# Tuning a minibinder against a DUF2804 family protein

The starting design is a 72-residue minibinder that sits against a DUF2804 family protein from Eisenbacteria bacterium. All structures and outcomes here are computed, and no affinity has been measured.

Target: MRLERIDRAAAVRADFRGGVVTPVAFRLDGREHRIARVNARWIDRAARHPCFFFSVTADSGDVYQLQLQGADMVWRVDSVSLEG

Starting binder: GMSEEVERQFEIMDEYLERVLEENPDISEEQIEILEELFEQARERILDGKGIEVELTEEGDLRIINNWDEIQ

Modelled complex:
């Protein structure tokens, strides 16, 4: 397992289901990553606008940390953990 | 000026919020405030042409597509 920092804005397709946001796919470096499952989610409320965090497993098997910034509706990919 | 497509997207967002309130009576006031704030930010980005589009899925969920064609 290898952790790589990415720290980039990303295109994300997300669904609000019952008022709860769930990311379903994202694009990074021109490549689409489909999300097979959301492993965990949490909210950081330390700032005035919350940030929503997601640990997700992509169809590749790699695990990404995503965040949605509540202040501007911008998604970021924080990191990836590679299997291998 | 506000386009017909932007108006449609705003109507979808308003209708979705109303349905969430009707279908989820246990939703907290805090969660509602969070959702309303996120939607306000989405409206600002839609108006600015900053790569957010919204649509309603067949299941009635709100889908938000963020910068799909503009980030490489």
């Amino acid at each position: 397992m290898r952790l790589e920092r990415i720290d980039r804005a990303a295109a994300v397709r997300a669904d609000f289901r019952g008022g709860v946001v769930t990311p379903v796919a994202f694009r990074l470096d021109g490549r689409e990553h489909r999300i097979a499952r959301v492993n965990a989610r949490w909210i950081d409320r330390a700032a005035r606008h919350p940030c929503f965090f997601f640990s997700v497993t992509a169809d590749s098997g790699d695990v990404y940390q995503l965040q949605l910034q509540g202040a501007d509706m911008v998604w970021r990919v924080d990191s990836v953990s590679l299997e291998g | 000026g506000m386009s017909e497509e932007v108006e449609r997207q705003f109507e979808i967002m308003d209708e979705y919020l109303e349905r969430v309130l009707e279908e989820n009576p246990d939703i907290s006031e805090e969660q509602i405030e969070i959702l309303e704030e996120l939607f306000e930010q989405a409206r600002e980005r839609i108006l600015d042409g900053k790569g957010i589009e919204v649509e309603l899925t067949e299941e009635g969920d709100l889908r938000i597509i963020n910068n799909w064609d503009e980030i490489q």

The binder's second strand pairs with the target's V12–F16 strand through backbone hydrogen bonds from L62, I64 and N66. Its second helix covers target F16, F52 and M73, while Y16 on its first helix hydrogen-bonds to the backbone around target G18. In the binder's tail, W68 lies among target A11–R13, A25–R27 and E32.

## Candidate 1: L62H/N67D

Binder L62 pairs with the backbone of target F16 and packs against it, while binder N67 only grazes target A11. Together, the mutations are predicted to be very harmful, and no reliable pose emerges. A polar histidine may suit the F16 surface poorly, but the aspartate could also contribute.

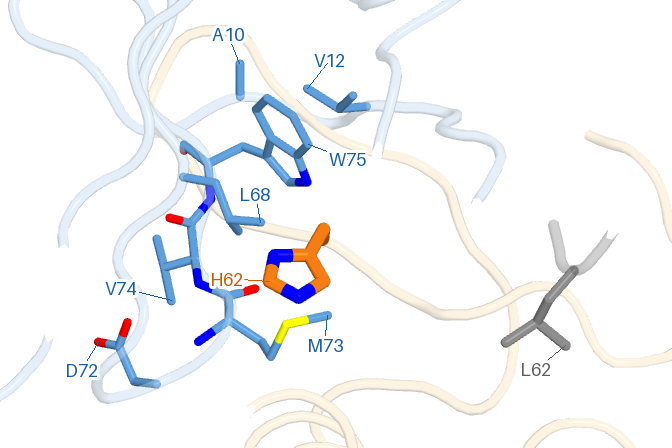
L62H, with the variant overlaid on the earlier pose and target V12, M73 and W75 among the residues drawn (old side chain gray, new orange, target blue). Only one of the repeated predictions is pictured each time, with dashes for its possible hydrogen bonds; some don't hold up in repeat predictions, and the text doesn't count them.

## Candidate 2: N66T

Binder N66 hydrogen-bonds to the backbones of target V12 and M73 and rests on target W75. The swap is predicted to be harmless, with no real gain. Threonine keeps the V12 and W75 contacts, and binder R45 now bonds to the M73 backbone instead, perhaps compensating. The starting design stays.

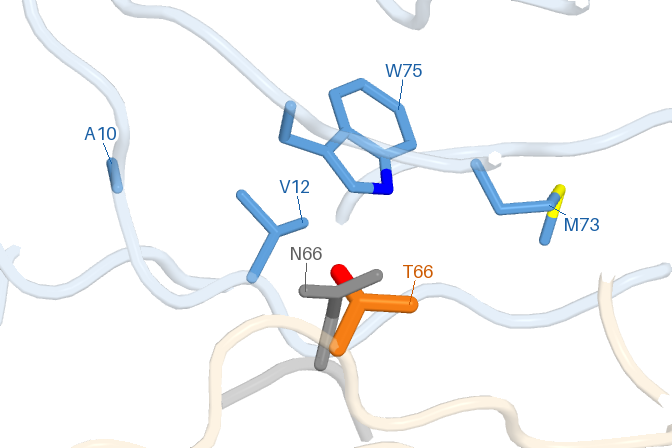
N66T with target V12, M73 and W75.

## Candidate 3: E30D/Q41Y

Binder E30 forms a salt bridge with target R45, and binder Q41 lies against target A71 and M73. This candidate is expected to be a weaker binder and cannot be placed with confidence. The shorter acid might reach the arginine poorly, or the tyrosine might crowd the target's loop.

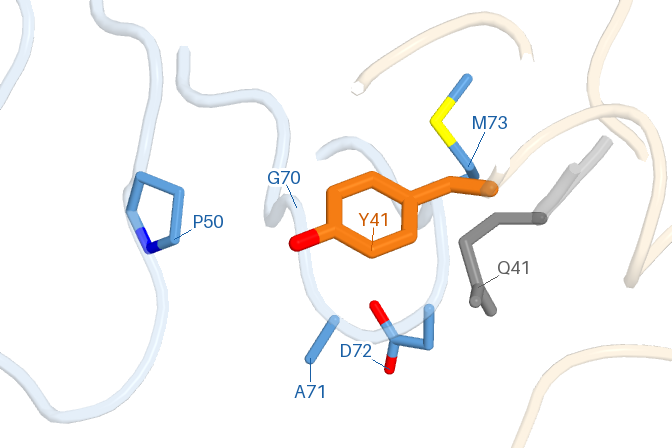
Q41Y with target G70–M73.

## Candidate 4: L35Y/R63V

Binder L35 touches target F16 and G19. Binder R63 makes a salt bridge with target D15 but also lies against the like-charged target R13. The prediction is a much weaker binder, without a dependable pose. Extra bulk at 35 and the missing salt bridge are both plausible causes.

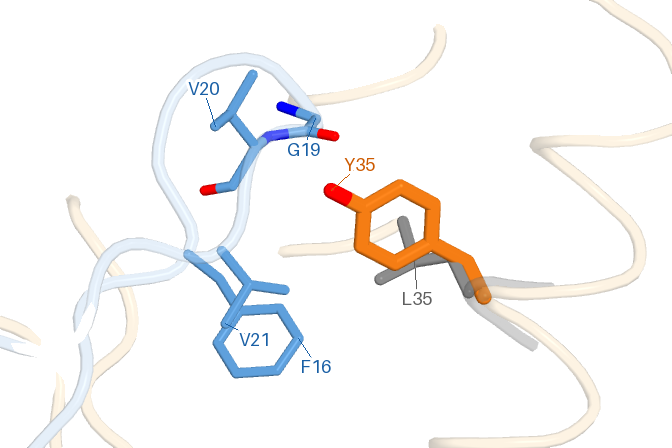
L35Y with target F16 and G19–V21.

## Candidate 5: E30F/L38A

These mutations replace binder E30, the partner of target R45, and binder L38, which contacts target F16, F52 and M73. They are predicted to be very harmful, leaving no credible complex. A charge pair and much hydrophobic surface go at once, so this candidate cannot separate their effects.

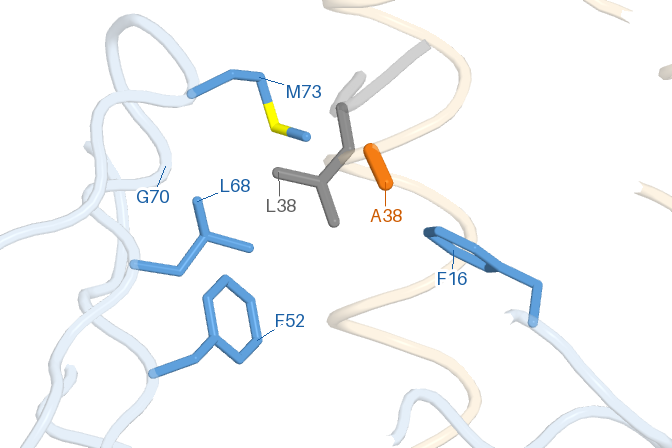
L38A with target F16, F52, L68 and M73.

## Candidate 6: E37L/N67G

Binder E37 hydrogen-bonds to target H49, and binder N67 skims target A11. The pair is predicted to be helpful and is carried forward.

The new leucine packs against target P50 and G70, and binder L38 now reaches target L68, although binder A42 loses target M73. The glycine still hardly meets the target. Covering a nonpolar proline may be worth more than the old hydrogen bond, but glycine could also help by letting the tail turn.

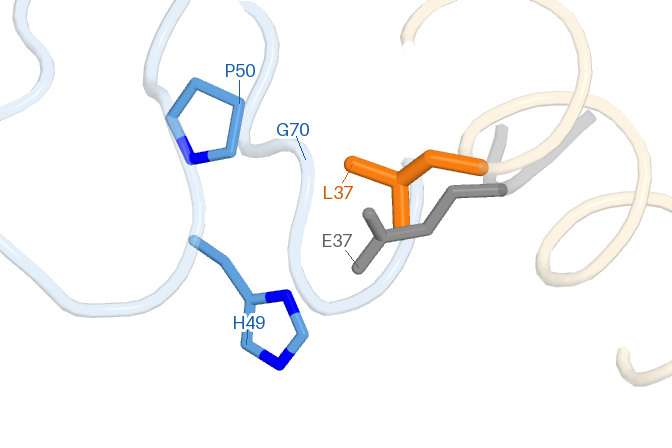
E37L with target H49, P50 and G70.

## Candidate 7: I34D

Binder I34 rests on target F52. With aspartate there, the design is expected to be a stronger binder, and it becomes the best design so far.

D34 keeps the F52 contact and adds a salt bridge to target R45. Binder L37 also gains target H49, while binder Q41 loses target M73. Position 34 seems to lie on the rim of the hydrophobic patch, where a short acid can pair with the arginine.

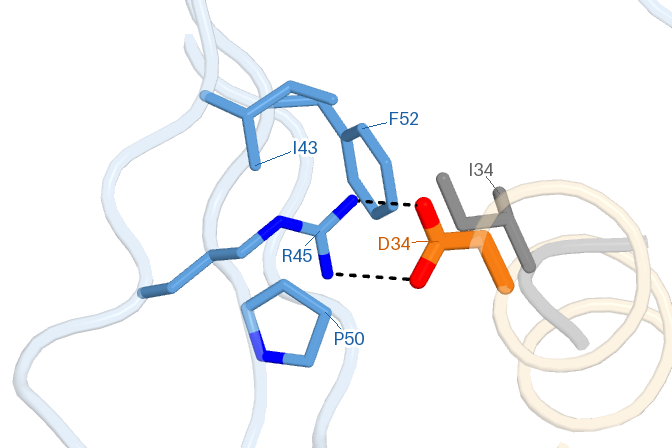
I34D with target R45, P50 and F52.

## Candidate 8: L38M

Binder L38 now sits against target F16, F52 and L68. Methionine is predicted to be harmless but no improvement, so leucine stays. M38 keeps both phenylalanines and trades target L68 for M73, suggesting that a flexible hydrophobe of similar size fills the space equally well.

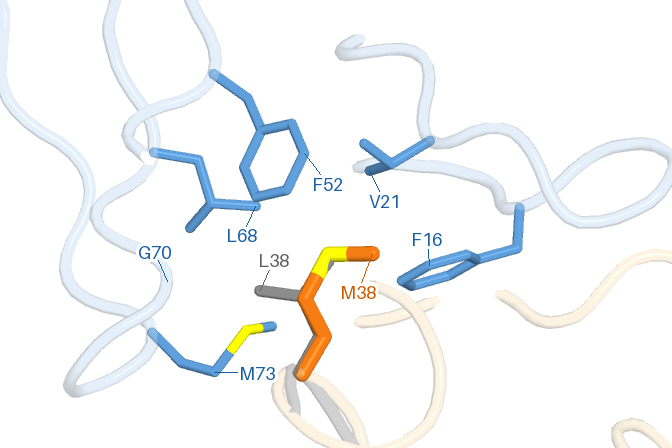
L38M with target F16, F52, L68 and M73.

## Candidate 9: Q41N

Binder Q41 touches target A71 and D72. Shortening it leaves predicted binding about the same, and the mutation is not kept. Asparagine still touches D72 and hydrogen-bonds to the backbone of target G70 and A71, with no evident net benefit.

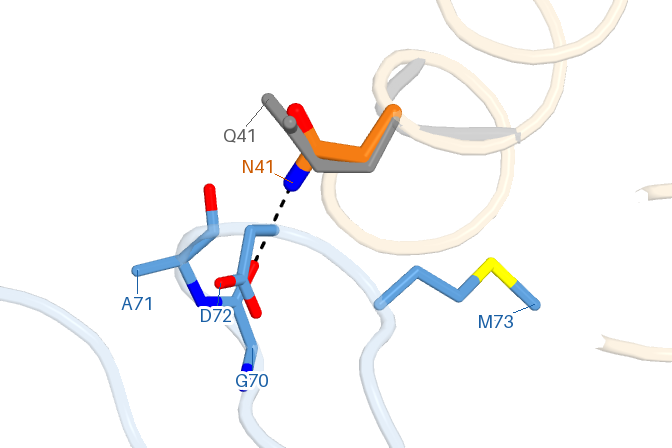
Q41N with target G70–M73.

## Candidate 10: Q72N

Binder Q72, the last residue, has no lasting contact with the target. The change is predicted to be harmless and is not adopted. Asparagine makes no steady contact either, which probably explains the indifference.

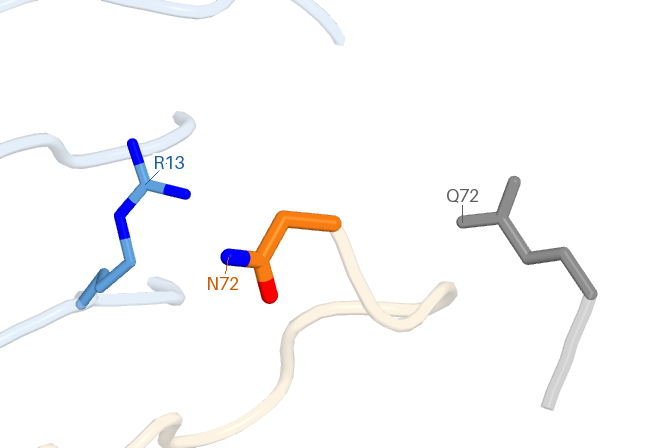
Q72N with target R13, the old binder overlaid on the new pose.

## Candidate 11: L38A

Binder L38, against target F16, F52 and L68, is now trimmed on its own. A much weaker binder is expected, and the model finds no convincing pose. Alanine probably leaves a cavity that leucine and methionine both fill. This mutation alone could account for candidate 5.

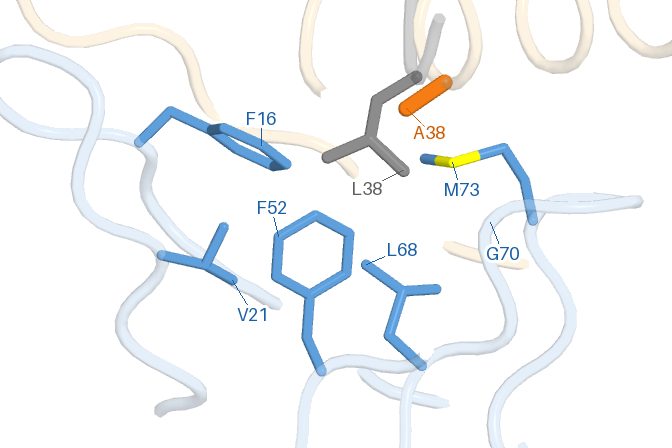
L38A with target F16, F52 and L68.

## Candidate 12: L38Y/D61N

Binder L38 occupies that same patch, and binder D61 lies against target R17. The combination is predicted to be very harmful, with no trustworthy placement. Tyrosine may be too large or polar for the site, but removing an acid beside an arginine could also hurt.

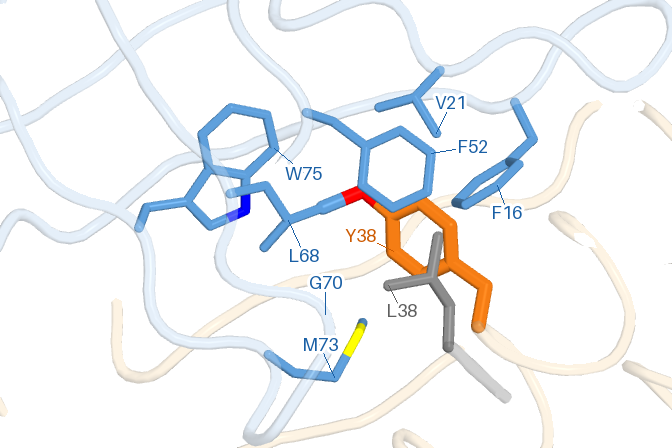
L38Y with target F16, F52, L68 and M73.

## Candidate 13: D34Y/Q72L

Binder D34 pairs with target R45 and touches target F52, while binder Q72 has no steady partner. The result is expected to be a weaker binder.

Tyrosine packs on target I43, P50 and F52 and hydrogen-bonds to R45, but the salt bridge is gone. Binder E30 stops packing against that arginine, and binder L37 loses target H49. With binder L72 still making no steady contact, the likelier explanation is that position 34 benefits more from charge than from added packing.

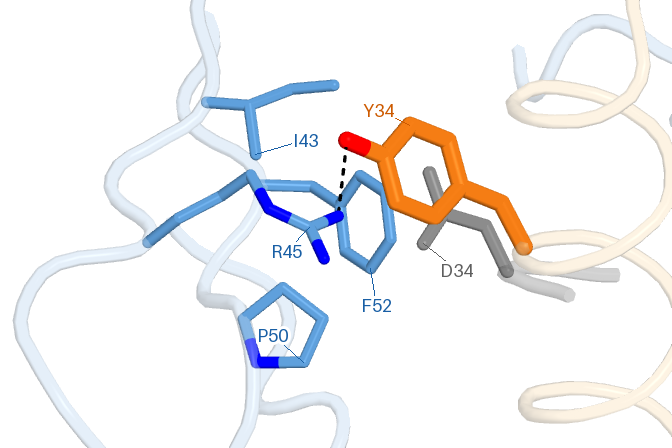
D34Y with target I43, R45, P50 and F52.

## Candidate 14: I65S/N66T

Binder I65 only brushes target V12 and R13, and binder N66 contacts target V12, M73 and W75. These mutations are predicted to be helpful, and both join the best design so far.

Serine hydrogen-bonds to target R13, threonine holds V12 and W75, and binder Q31 regains a bond to the target G19 backbone. N66T alone made little difference, which points toward the serine, though that test used an earlier background.

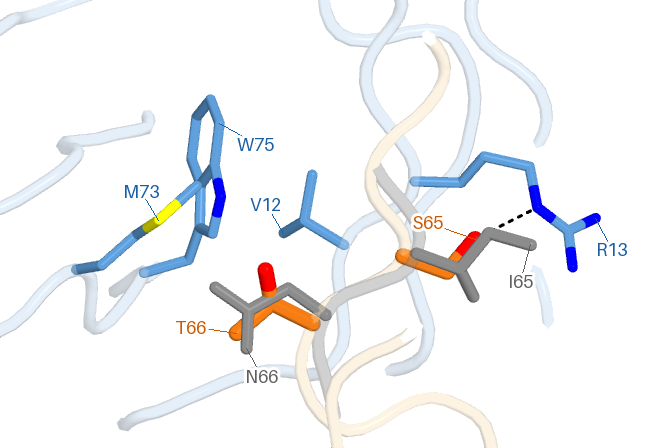
I65S/N66T with target V12, R13, M73 and W75.

## Candidate 15: F39L

Binder F39 leans on target F16. Leucine is predicted to be harmless, though it offers nothing and is not kept. It makes no steady target contact, and nearby contacts reshuffle. The ring appears dispensable, perhaps because other residues still cover F16.

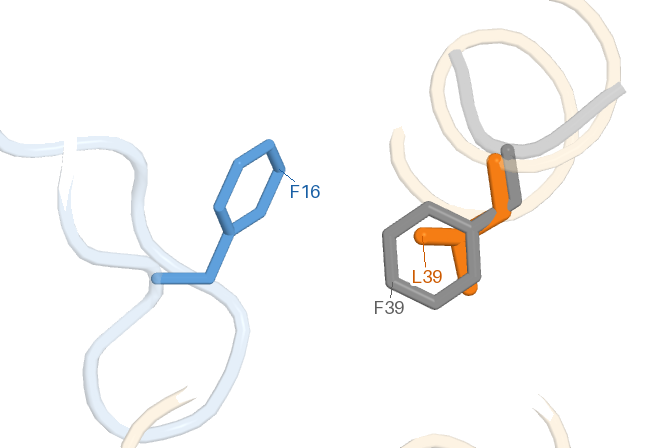
F39L with target F16.

## Candidate 16: E44R

Binder E44 makes no consistent target contact. Reversing its charge is expected to leave binding essentially unchanged, so glutamate stays. The arginine also finds no partner, as fits a position outside the interface.

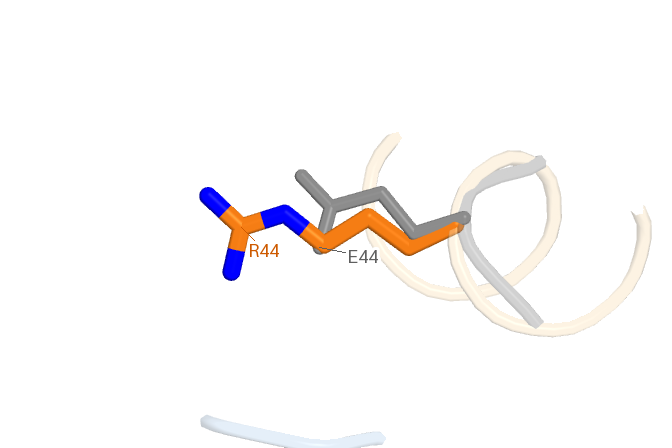
E44R, with no target residue near enough to draw.

## Candidate 17: E7R/Q41S

Binder E7 has no regular contact with the target, while binder Q41 touches target A71 and D72. The pair is predicted to be harmful.

Binder R7 stays off the interface. Serine bonds to the backbone of target G70 and A71 but lacks the D72 contact that glutamine and asparagine make, and binder L37 loses G70. Serine may be too small here, although E7R could act indirectly.

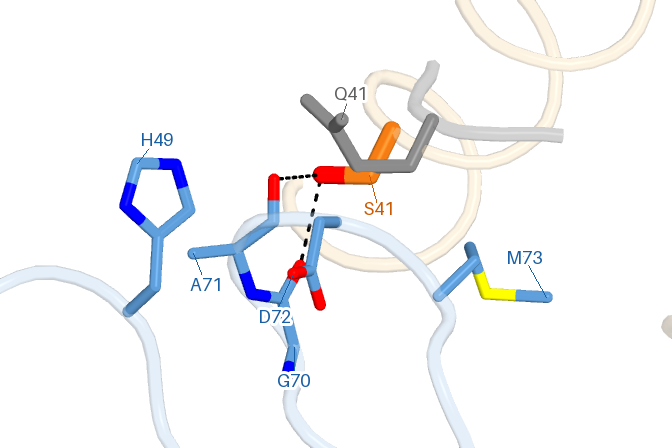
Q41S with target H49 and G70–M73.

## Candidate 18: Q41S/E70L

Binder Q41, against target A71 and D72, changes this time with binder E70, which has no stable partner. Again a weaker binder is expected.

Serine makes the same backbone bonds, binder L70 finds no steady contact, and binder L37 loses target H49, P50 and G70. A decline with different companions makes Q41S the likely cause, possibly through disturbed packing at 37, though it is never tested alone.

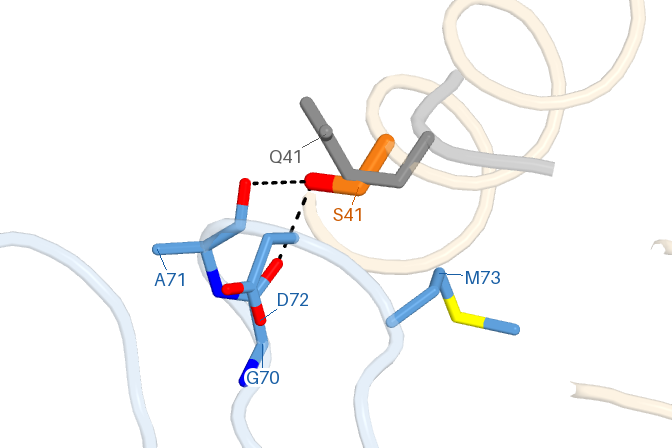
Q41S with target G70–M73.

## Candidate 19: T57Y/R63L

Binder T57 scarcely reaches target D15, while binder R63 salt-bridges to it and lies against target R13. The pair is predicted to be harmless overall and is not carried forward.

Tyrosine packs against D15 and hydrogen-bonds to it, and leucine touches R13 without charge repulsion. These gains may offset the lost salt bridge. That bridge therefore looks replaceable, which shifts suspicion in candidate 4 toward L35Y.

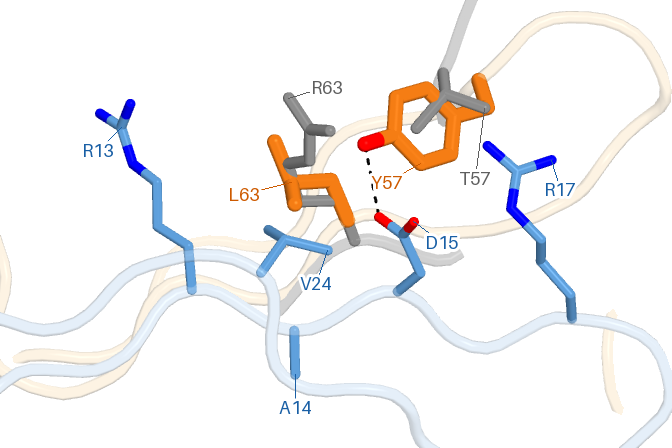
T57Y/R63L with target R13, D15 and R17.

## What this target wants

The best design overall is candidate 14, carrying I34D/E37L/I65S/N66T/N67G. It has a confidently modelled interface and is expected to be a much stronger binder than the start.

Final binder: GMSEEVERQFEIMDEYLERVLEENPDISEEQIEDLELLFEQARERILDGKGIEVELTEEGDLRISTGWDEIQ

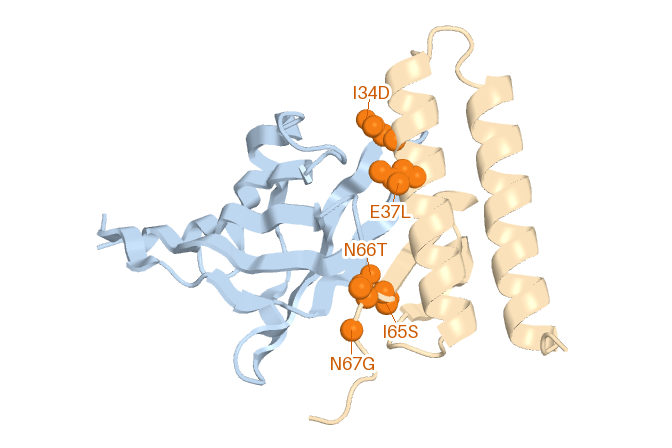
The final complex, target pale blue and binder pale orange, with side chains changed from the start as orange spheres.

The predictions favor a binder strand paired with target V12–F16, beside a hydrophobic patch covering target F16, F52, L68 and M73. Binder position 38 needs a medium-sized hydrophobe, leucine or methionine, and leucines at 35 and 62 are the safer choices. Binder Y16 and W68 make extensive modelled contacts but are never varied.

Around the rim, the predictions favor acids at binder 30 and 34 facing target R45, and glutamine or asparagine at 41. Leucine at 37 over target P50 and serine at 65 beside target R13 also look favorable, though each arrives with a second mutation.

The clearest thing to avoid is alanine at binder 38. Tyrosine at 34, 35, 38 or 41, serine at 41 and histidine at 62 are also suspect, on evidence from paired mutations only.